# Side-chain substitutions in a minibinder against TsaE

The target was the tRNA threonylcarbamoyladenosine biosynthesis protein TsaE from Pseudomonadota.

Target sequence: MTVEHVELPDEAATLALGARLARRLSGGGCVYLEGDLGAGKTTLVRGMLRGLGHEGAVKSPTYTIVEPYELGGVHIYHFDLYRLGDPEELELIGVRDYFSSDSLCLLEWPERGAGVVPSPDLTITLAVNGRGRKATLDWAYDAS

Starting binder sequence: DEERARRKLTREELERGAALLREMLALKKAGAPESEIEAVRQELASYMSKHQRIQVLNFYNAQQ

Folding the sequences together gives this model.
């Protein structure tokens, strides 16, 4: 278990953190993204996807619960559970199929999936810090 | 194979998938036996890949 603290003075820093983490997580894993609205979670996801080779838009979808990506043979599933009606929807649609050992799963608002989504390998907590942000990285195991 | 598995579902296919999901949710809420819920899940899985089930989930929640 390892906890890291990162200051993020601007959006470029958030994107760069995302790209760095994606490199460490390219073998798969479950990542929880925590923080209030506007804390930079989607910007971090954009950085991660760009770090894995994504060239398209990454938007915070209003009604999209899961957005799949396939980048260089890596399966990535971006979950935004803010608008999830019932966590049982995930279970009943077969969400376990997406949490394989070779997939990278990025969960925004993971508490909305409580009881259904797996425990994280990494929890990233983003918060406003003055004019920028700060990130706390809580690894379930020593990732160094 | 992967093109077929990722094919965008028609409106009719999405509506059928959403109806099956809704049925499973209702059965779960009513305390129905797991075997009854699983039968509906297997019907959904019989003609939809895991990527297509994502389309159903997204469609269902967009209707809310």
């Amino acid at each position: 278990m390892t906890v890291e603290h990162v200051e993020l003075p601007d959006e470029a820093a958030t994107l760069a953190l995302g790209a760095r983490l994606a490199r460490r997580l390219s073998g798969g894993g479950c990542v929880y993204l925590e923080g209030d609205l506007g804390a930079g979670k989607t910007t971090l996801v954009r950085g991660m996807l760009r770090g894995l080779g994504h060239e398209g838009a990454v938007k915070s979808p209003t009604y999209t619960i899961v957005e799949p990506y396939e980048l260089g043979g890596v399966h990535i599933y971006h979950f935004d559970l803010y608008r999830l009606g019932d966590p049982e929807e995930l279970e009943l649609i077969g969400v376990r199929d997406y949490f394989s050992s070779d997939s990278l799963c990025l969960l925004e608002w993971p508490e909305r999936g409580a009881g259904v989504v797996p425990s994280p390998d990494l929890t990233i907590t983003l918060a406003v810090n003055g004019r920028g942000r700060k990130a706390t990285l809580d690894w379930a195991y020593d990732a160094s | 194979d992967e093109e077929r598995a990722r094919r965008k579902l028609t409106r009719e296919e999405l509506e059928r998938g959403a109806a099956l999901l809704r049925e499973m949710l209702a059965l779960k809420k009513a305390g129905a036996p797991e075997s009854e819920i699983e039968a509906v899940r297997q019907e959904l899985a019989s003609y939809m890949s895991k990527h297509q089930r994502i389309q159903v989930l997204n469609f269902y929640n967009a209707q809310q």

All structures and changes in binding described here were computed, and none was measured.

## Mutant 1: R53Y + Y60H

Both substitutions lay in helix 4 of the starting binder, which served as the reference. Arg53 packed against the target's Ile93, hydrogen-bonded to its backbone and formed a salt bridge with Asp97. Binder Tyr60 rested against target Glu89.

The mutant came out far behind in the prediction. His60 stayed against Glu89 and added a hydrogen bond, but Tyr53 kept only the packing on Ile93. Binder Leu57 and Ala62 also lost touch with target Glu89 and Tyr63, respectively. Losing arginine's charge and hydrogen bond was a plausible cause, although the two substitutions were not separated.

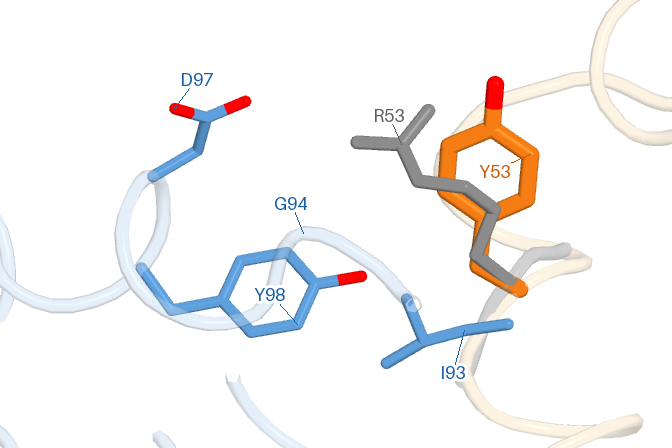
R53Y near target Ile93, Gly94, Asp97 and Tyr98, with the old side chain in gray, the new one in orange and target residues in blue. The close-ups each come from a single predicted structure, whose polar contacts are dashed; the text follows the consensus of the predictions, so the two can differ.

## Mutant 2: A45H

Ala45, in binder helix 3, had no consistent contact with the target.

Histidine here was predicted to improve binding, and the mutant became the reference. His45 hydrogen-bonded to the backbone of target Leu92, while binder Leu21 gained packing against that same residue. The longer, polar side chain probably helped by reaching a backbone group that alanine's methyl could not engage.

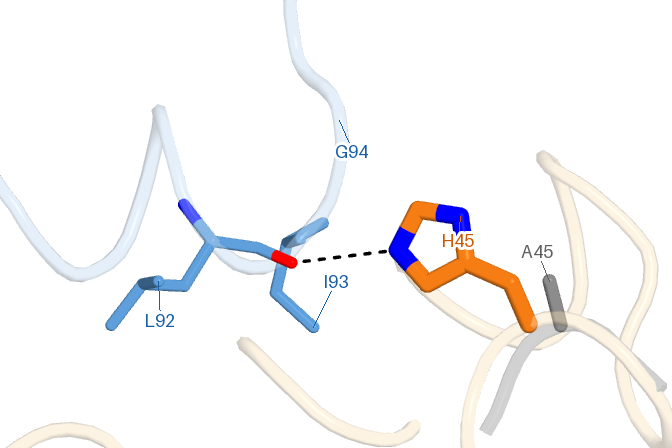
A45H beside target Leu92, Ile93 and Gly94.

## Mutant 3: N61S

Asn61, near the end of binder helix 4, packed on target Ile65 and hydrogen-bonded to Glu89.

Predicted binding was weaker with serine, so the reference stood. Ser61 still touched Ile65 but made no bond to Glu89. Binder Leu21, His51 and Leu57 also lost packing on target Leu92, Pro68 and Glu89, respectively. Serine was probably too short to reach the glutamate, and here it found no replacement partner.

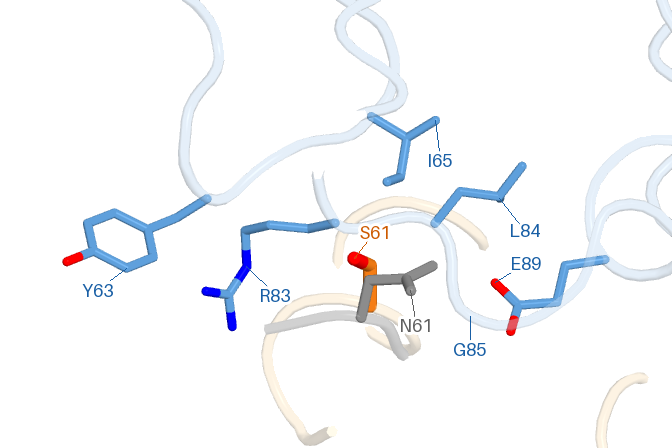
N61S among target Tyr63, Ile65, Gly85 and Glu89.

## Mutant 4: E2Y + L57I

Glu2, in binder helix 1, sat near the like charge of target Glu70. Leu57, in helix 4, packed against target Ile65, Glu89 and Ile93.

The pair was predicted to destabilize the complex and was dropped. Tyr2 replaced the repulsion with packing and a hydrogen bond to Glu70. Ile57 kept Glu89 and Ile93 but exchanged Ile65 for Leu90, and binder His51 left target Pro68. Isoleucine branches closer to the backbone than leucine and may have fitted less well, but neither substitution was tested alone.

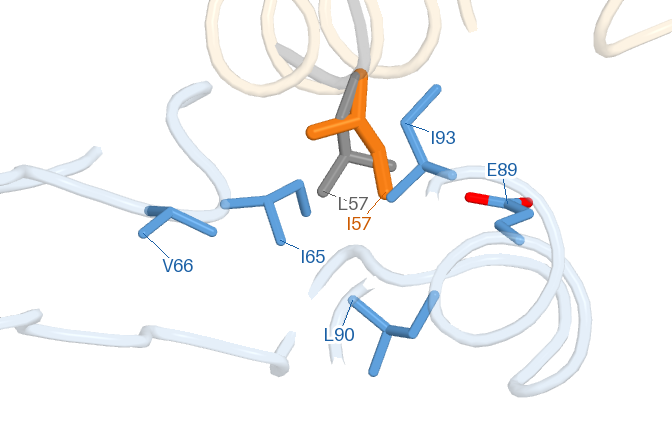
L57I with target Ile65, Val66, Glu89, Leu90 and Ile93.

## Mutant 5: I37V + K50A

Ile37, in binder helix 3, only grazed target Leu92. Lys50, in helix 4, packed against target Asp97 and Tyr98, with a backbone hydrogen bond to the latter.

Predicted binding was essentially unchanged, and the reference was retained. Val37 remained marginal, and binder Lys28 gained contact with Leu92. Ala50 lost the packing but kept the backbone bond, suggesting that the long lysine side chain was dispensable.

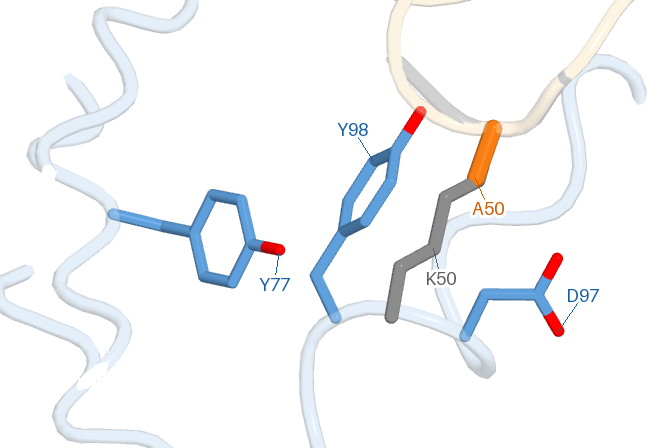
K50A next to target Tyr77, Asp97 and Tyr98.

## Mutant 6: N58E + Y60R

In binder helix 4, Asn58 packed on target Thr64 and hydrogen-bonded to the backbone of Ile65 and Val66. Binder Tyr60 lay against target Glu89.

This mutant fell behind the reference in the prediction. Arg60 formed a salt bridge with Glu89, while Glu58 touched Tyr63 and Thr64 without the backbone bonds. The binder shifted, gaining a salt bridge from its Lys28 to target Asp86 but losing the one from its Arg6 to target Glu70. Unlike an amide, a carboxylate cannot donate hydrogen bonds, so N58E may have removed an anchor, though Y60R could also have contributed.

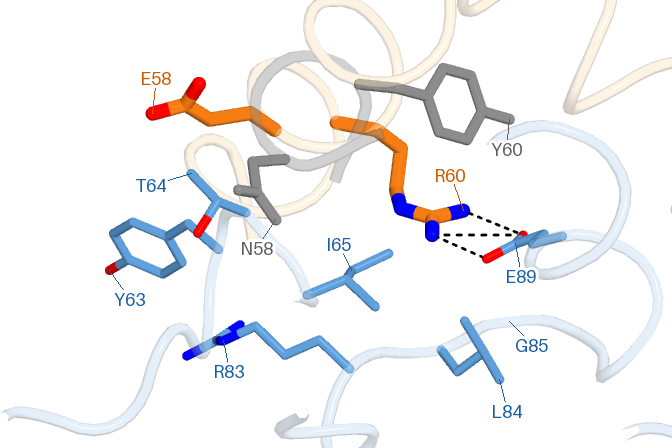
N58E and Y60R with target Tyr63, Thr64, Ile65 and Glu89.

## Mutant 7: L25M + K50E

Leu25, in binder helix 2, packed against target Glu88, Glu89 and Leu92. Binder Lys50 lay on target Asp97 and Tyr98.

Together the substitutions were predicted to impair binding, and neither was kept. Met25 preserved leucine's contacts and also reached Asp86, but binder Leu21 lost Leu92. Glu50 held on to Tyr98 but no longer packed on Asp97. Since alanine had been tolerated there, a negative charge near Asp97 was a likelier problem than removal of lysine. The methionine's share remained unknown.

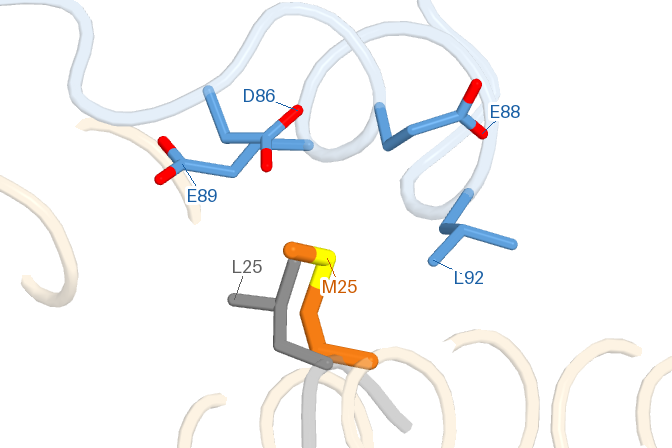
L25M against target Asp86, Glu88, Glu89 and Leu92.

## Mutant 8: L21V + K50Y

Leu21, in binder helix 2, covered target Leu92 and Ile93. Binder Lys50 touched target Asp97 and made its backbone bond with Tyr98.

Predicted binding was much weaker, leaving the reference in place. Val21 reached only Leu92. Tyr50 packed on Tyr77 and Tyr98 but lost the backbone bond. Nearby, binder Arg53 lost its salt bridge to Asp97 and binder Ile54 its contact with Tyr98, while binder Leu25 left Glu88. The bulky ring may have disturbed helix 4, the shorter valine may have left Ile93 poorly covered, or both.

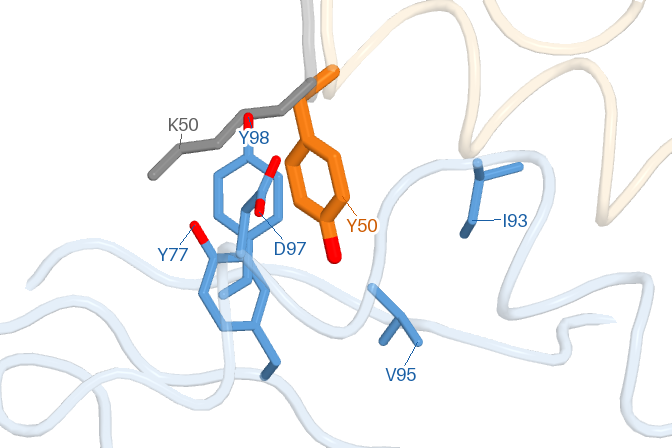
K50Y near target Tyr77, Ile93, Asp97 and Tyr98.

## Mutant 9: K29R

Lys29, in binder helix 2, had no lasting partner on the target.

Arginine came out level in the prediction and was not adopted. Arg29 did form a salt bridge with target Asp86, but ion pairs at the edge of an interface compete with water, which may explain the lack of benefit.

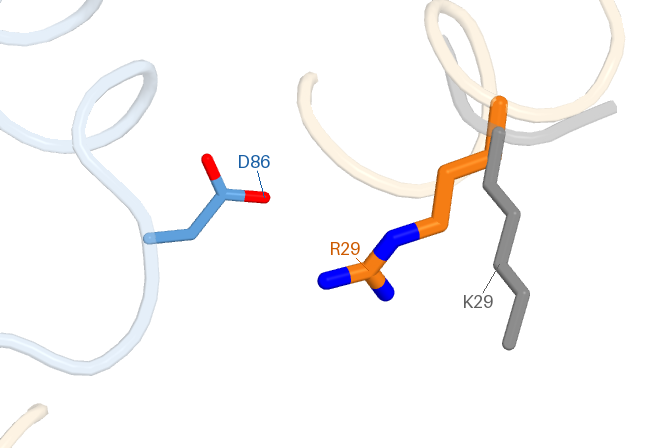
K29R and target Asp86.

## Mutant 10: K8R

Lys8 lay in a binder loop and made no regular contact with the target.

The substitution left predicted binding about the same, and the reference stood. Arg8 was equally uninvolved, as expected for a charge-preserving exchange away from the interface.

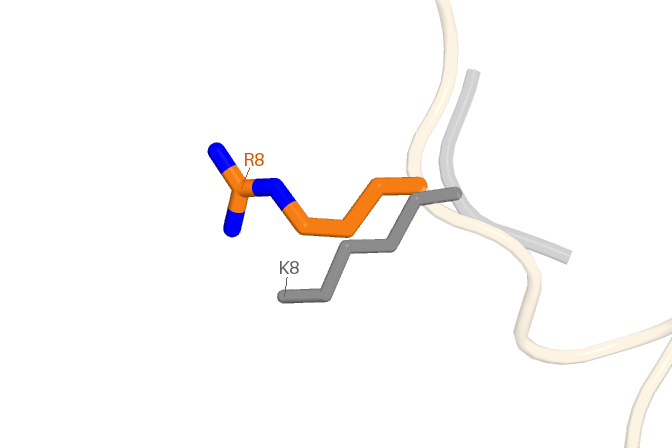
K8R, with no target residue close enough to be drawn.

## Mutant 11: L21R

Binder Leu21 lay against the nonpolar side chains of target Leu92 and Ile93.

Arginine was predicted to destabilize the complex severely and was discarded. No reliable binding arrangement emerged, so new contacts could not be assigned. The likely cause was the cost of forcing a large, charged group onto a hydrophobic patch.

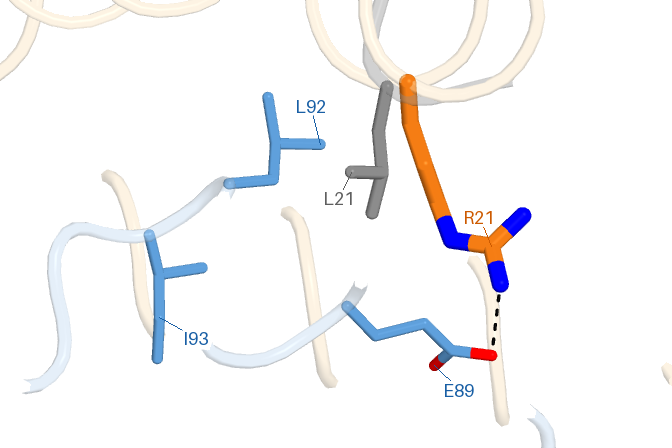
L21R near target Glu89, Leu92 and Ile93.

## Mutant 12: I37V

Binder Ile37, which just brushed target Leu92, was now shortened on its own.

The prediction showed no clear difference, so isoleucine stayed. Val37 was similarly peripheral, and binder Lys28 again touched Leu92. This supported the view that K50A had also been roughly neutral when paired with I37V.

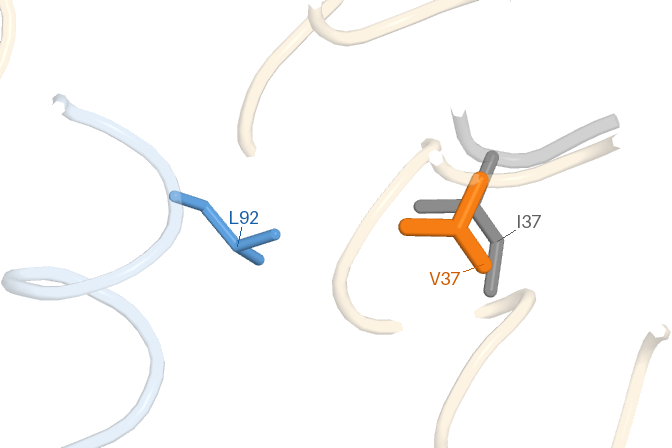
I37V beside target Leu92.

## Mutant 13: K8R + M24A

The binder's loop residue Lys8 was clear of the target, whereas Met24, in helix 2, packed on target Leu92.

This mutant came out ahead in the prediction and became the reference, carrying A45H with it. Arg8 found no partner, and Ala24 still touched Leu92. Binder Arg41 now also packed on Leu92 and hydrogen-bonded to the backbone of target Glu91. Because K8R alone had been neutral, M24A was the probable source of the gain, perhaps by making room for Arg41.

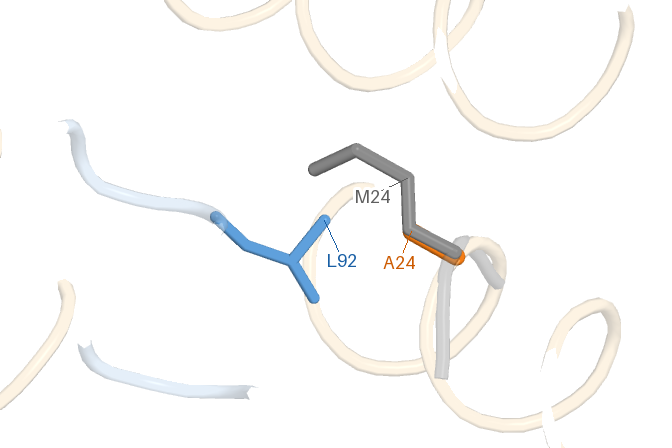
M24A against target Leu92.

## Mutant 14: K29R + Y60F

Binder Lys29 had no stable target contact, and binder Tyr60 packed on target Glu89.

Predicted binding was neither clearly stronger nor weaker, and the pair was not kept. Arg29 formed no persistent salt bridge this time. Phe60 preserved the packing, suggesting that tyrosine's hydroxyl contributed little.

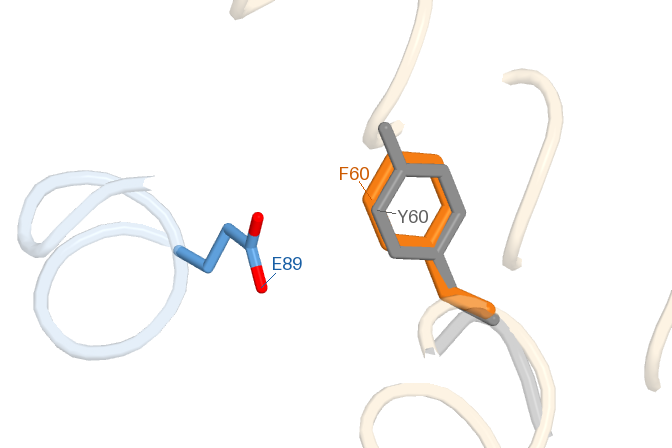
Y60F beside target Glu89.

## Mutant 15: N61S

Serine was tried again at binder position 61, now with Arg8 and Ala24 present. Asn61 still packed on target Ile65 and bonded to Glu89.

The mutant was about even with the reference in the prediction, and asparagine remained. Ser61 kept Ile65 but again lost Glu89, as did binder Leu57. Here, however, it hydrogen-bonded to the backbone of target Tyr63, on which binder Ala62 also packed. These contacts may have offered compensation that was missing in the earlier background.

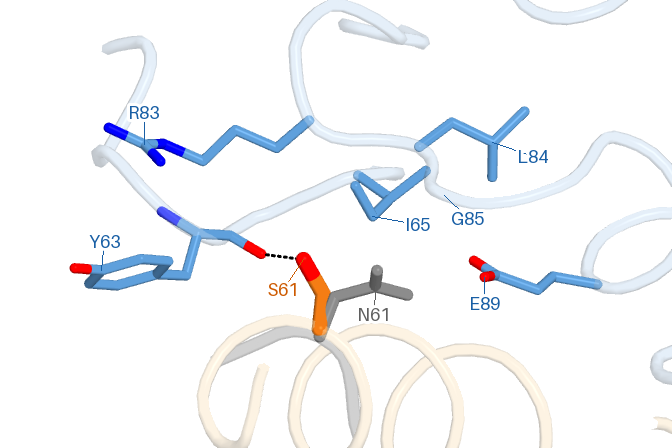
N61S with target Tyr63, Ile65, Gly85 and Glu89.

## Mutant 16: L57V

Leu57, in binder helix 4, spanned target Ile65, Glu89 and Ile93.

Valine was predicted to impair binding and was not retained. Val57 touched only Ile93. Both valine and the earlier isoleucine lost Ile65, suggesting that leucine's length and more distant branch point were needed to bridge this surface.

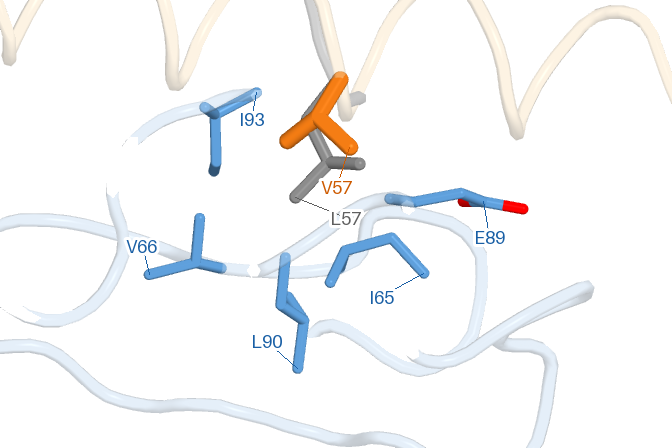
L57V among target Ile65, Val66, Glu89, Leu90 and Ile93.

## Mutant 17: K29R

Binder Lys29, still without a regular target partner, was replaced on its own in the current reference.

Predicted binding hardly changed, and lysine stayed. Arg29 made no lasting contact, consistent with the earlier Asp86 salt bridge having been incidental.

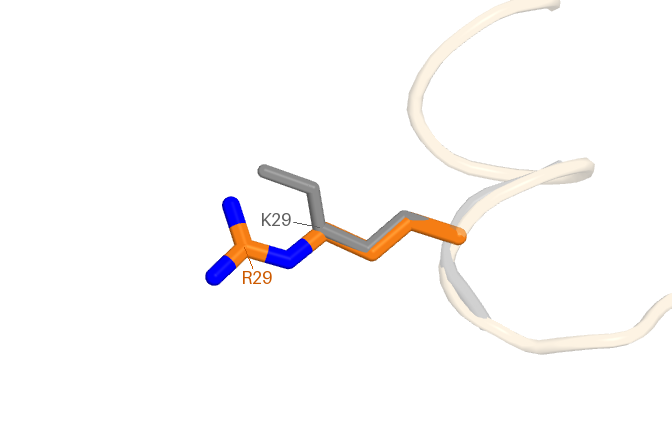
K29R, with no target residue near enough to be shown.

## The final design

The best design carried K8R + M24A + A45H. Its predicted binding was much stronger than that of the starting binder, and its interface was modelled with confidence.

Final binder sequence: DEERARRRLTREELERGAALLREALALKKAGAPESEIEAVRQELHSYMSKHQRIQVLNFYNAQQ

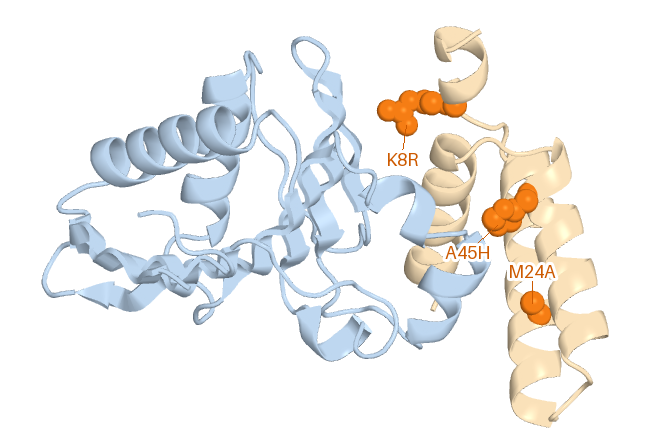
The final complex, with the target in pale blue, the binder in pale orange and side chains that differ from the start as orange spheres.

## What TsaE wants from a binder

The predictions favored close hydrophobic packing around target Leu92, Ile93 and Ile65, with leucine at binder positions 21 and 57. Binder Leu25 and Ile54 extended this packing, although neither was varied alone. Around Leu92, a small residue at binder position 24 appeared preferable, together with polar side chains, His45 and Arg41, able to reach the target's backbone.

Along binder helix 4, the favored designs kept Arg53 for target Asp97, Asn58 for the backbone of Ile65 and Val66, and Asn61 for Glu89. The evidence for Arg53 and Asn58 came from double mutants, and the preference for Asn61 depended on background. Position 60 accepted phenylalanine as well as tyrosine, and positions 8, 29 and 37 tolerated conservative substitutions.

The predictions argued against arginine at binder position 21 and valine at 57. Less certainly, they disfavored valine at 21, isoleucine at 57, and an acidic or bulky residue at 50. An added salt bridge or hydrogen bond did not ensure stronger predicted binding, particularly when existing packing or backbone bonds were lost along the way.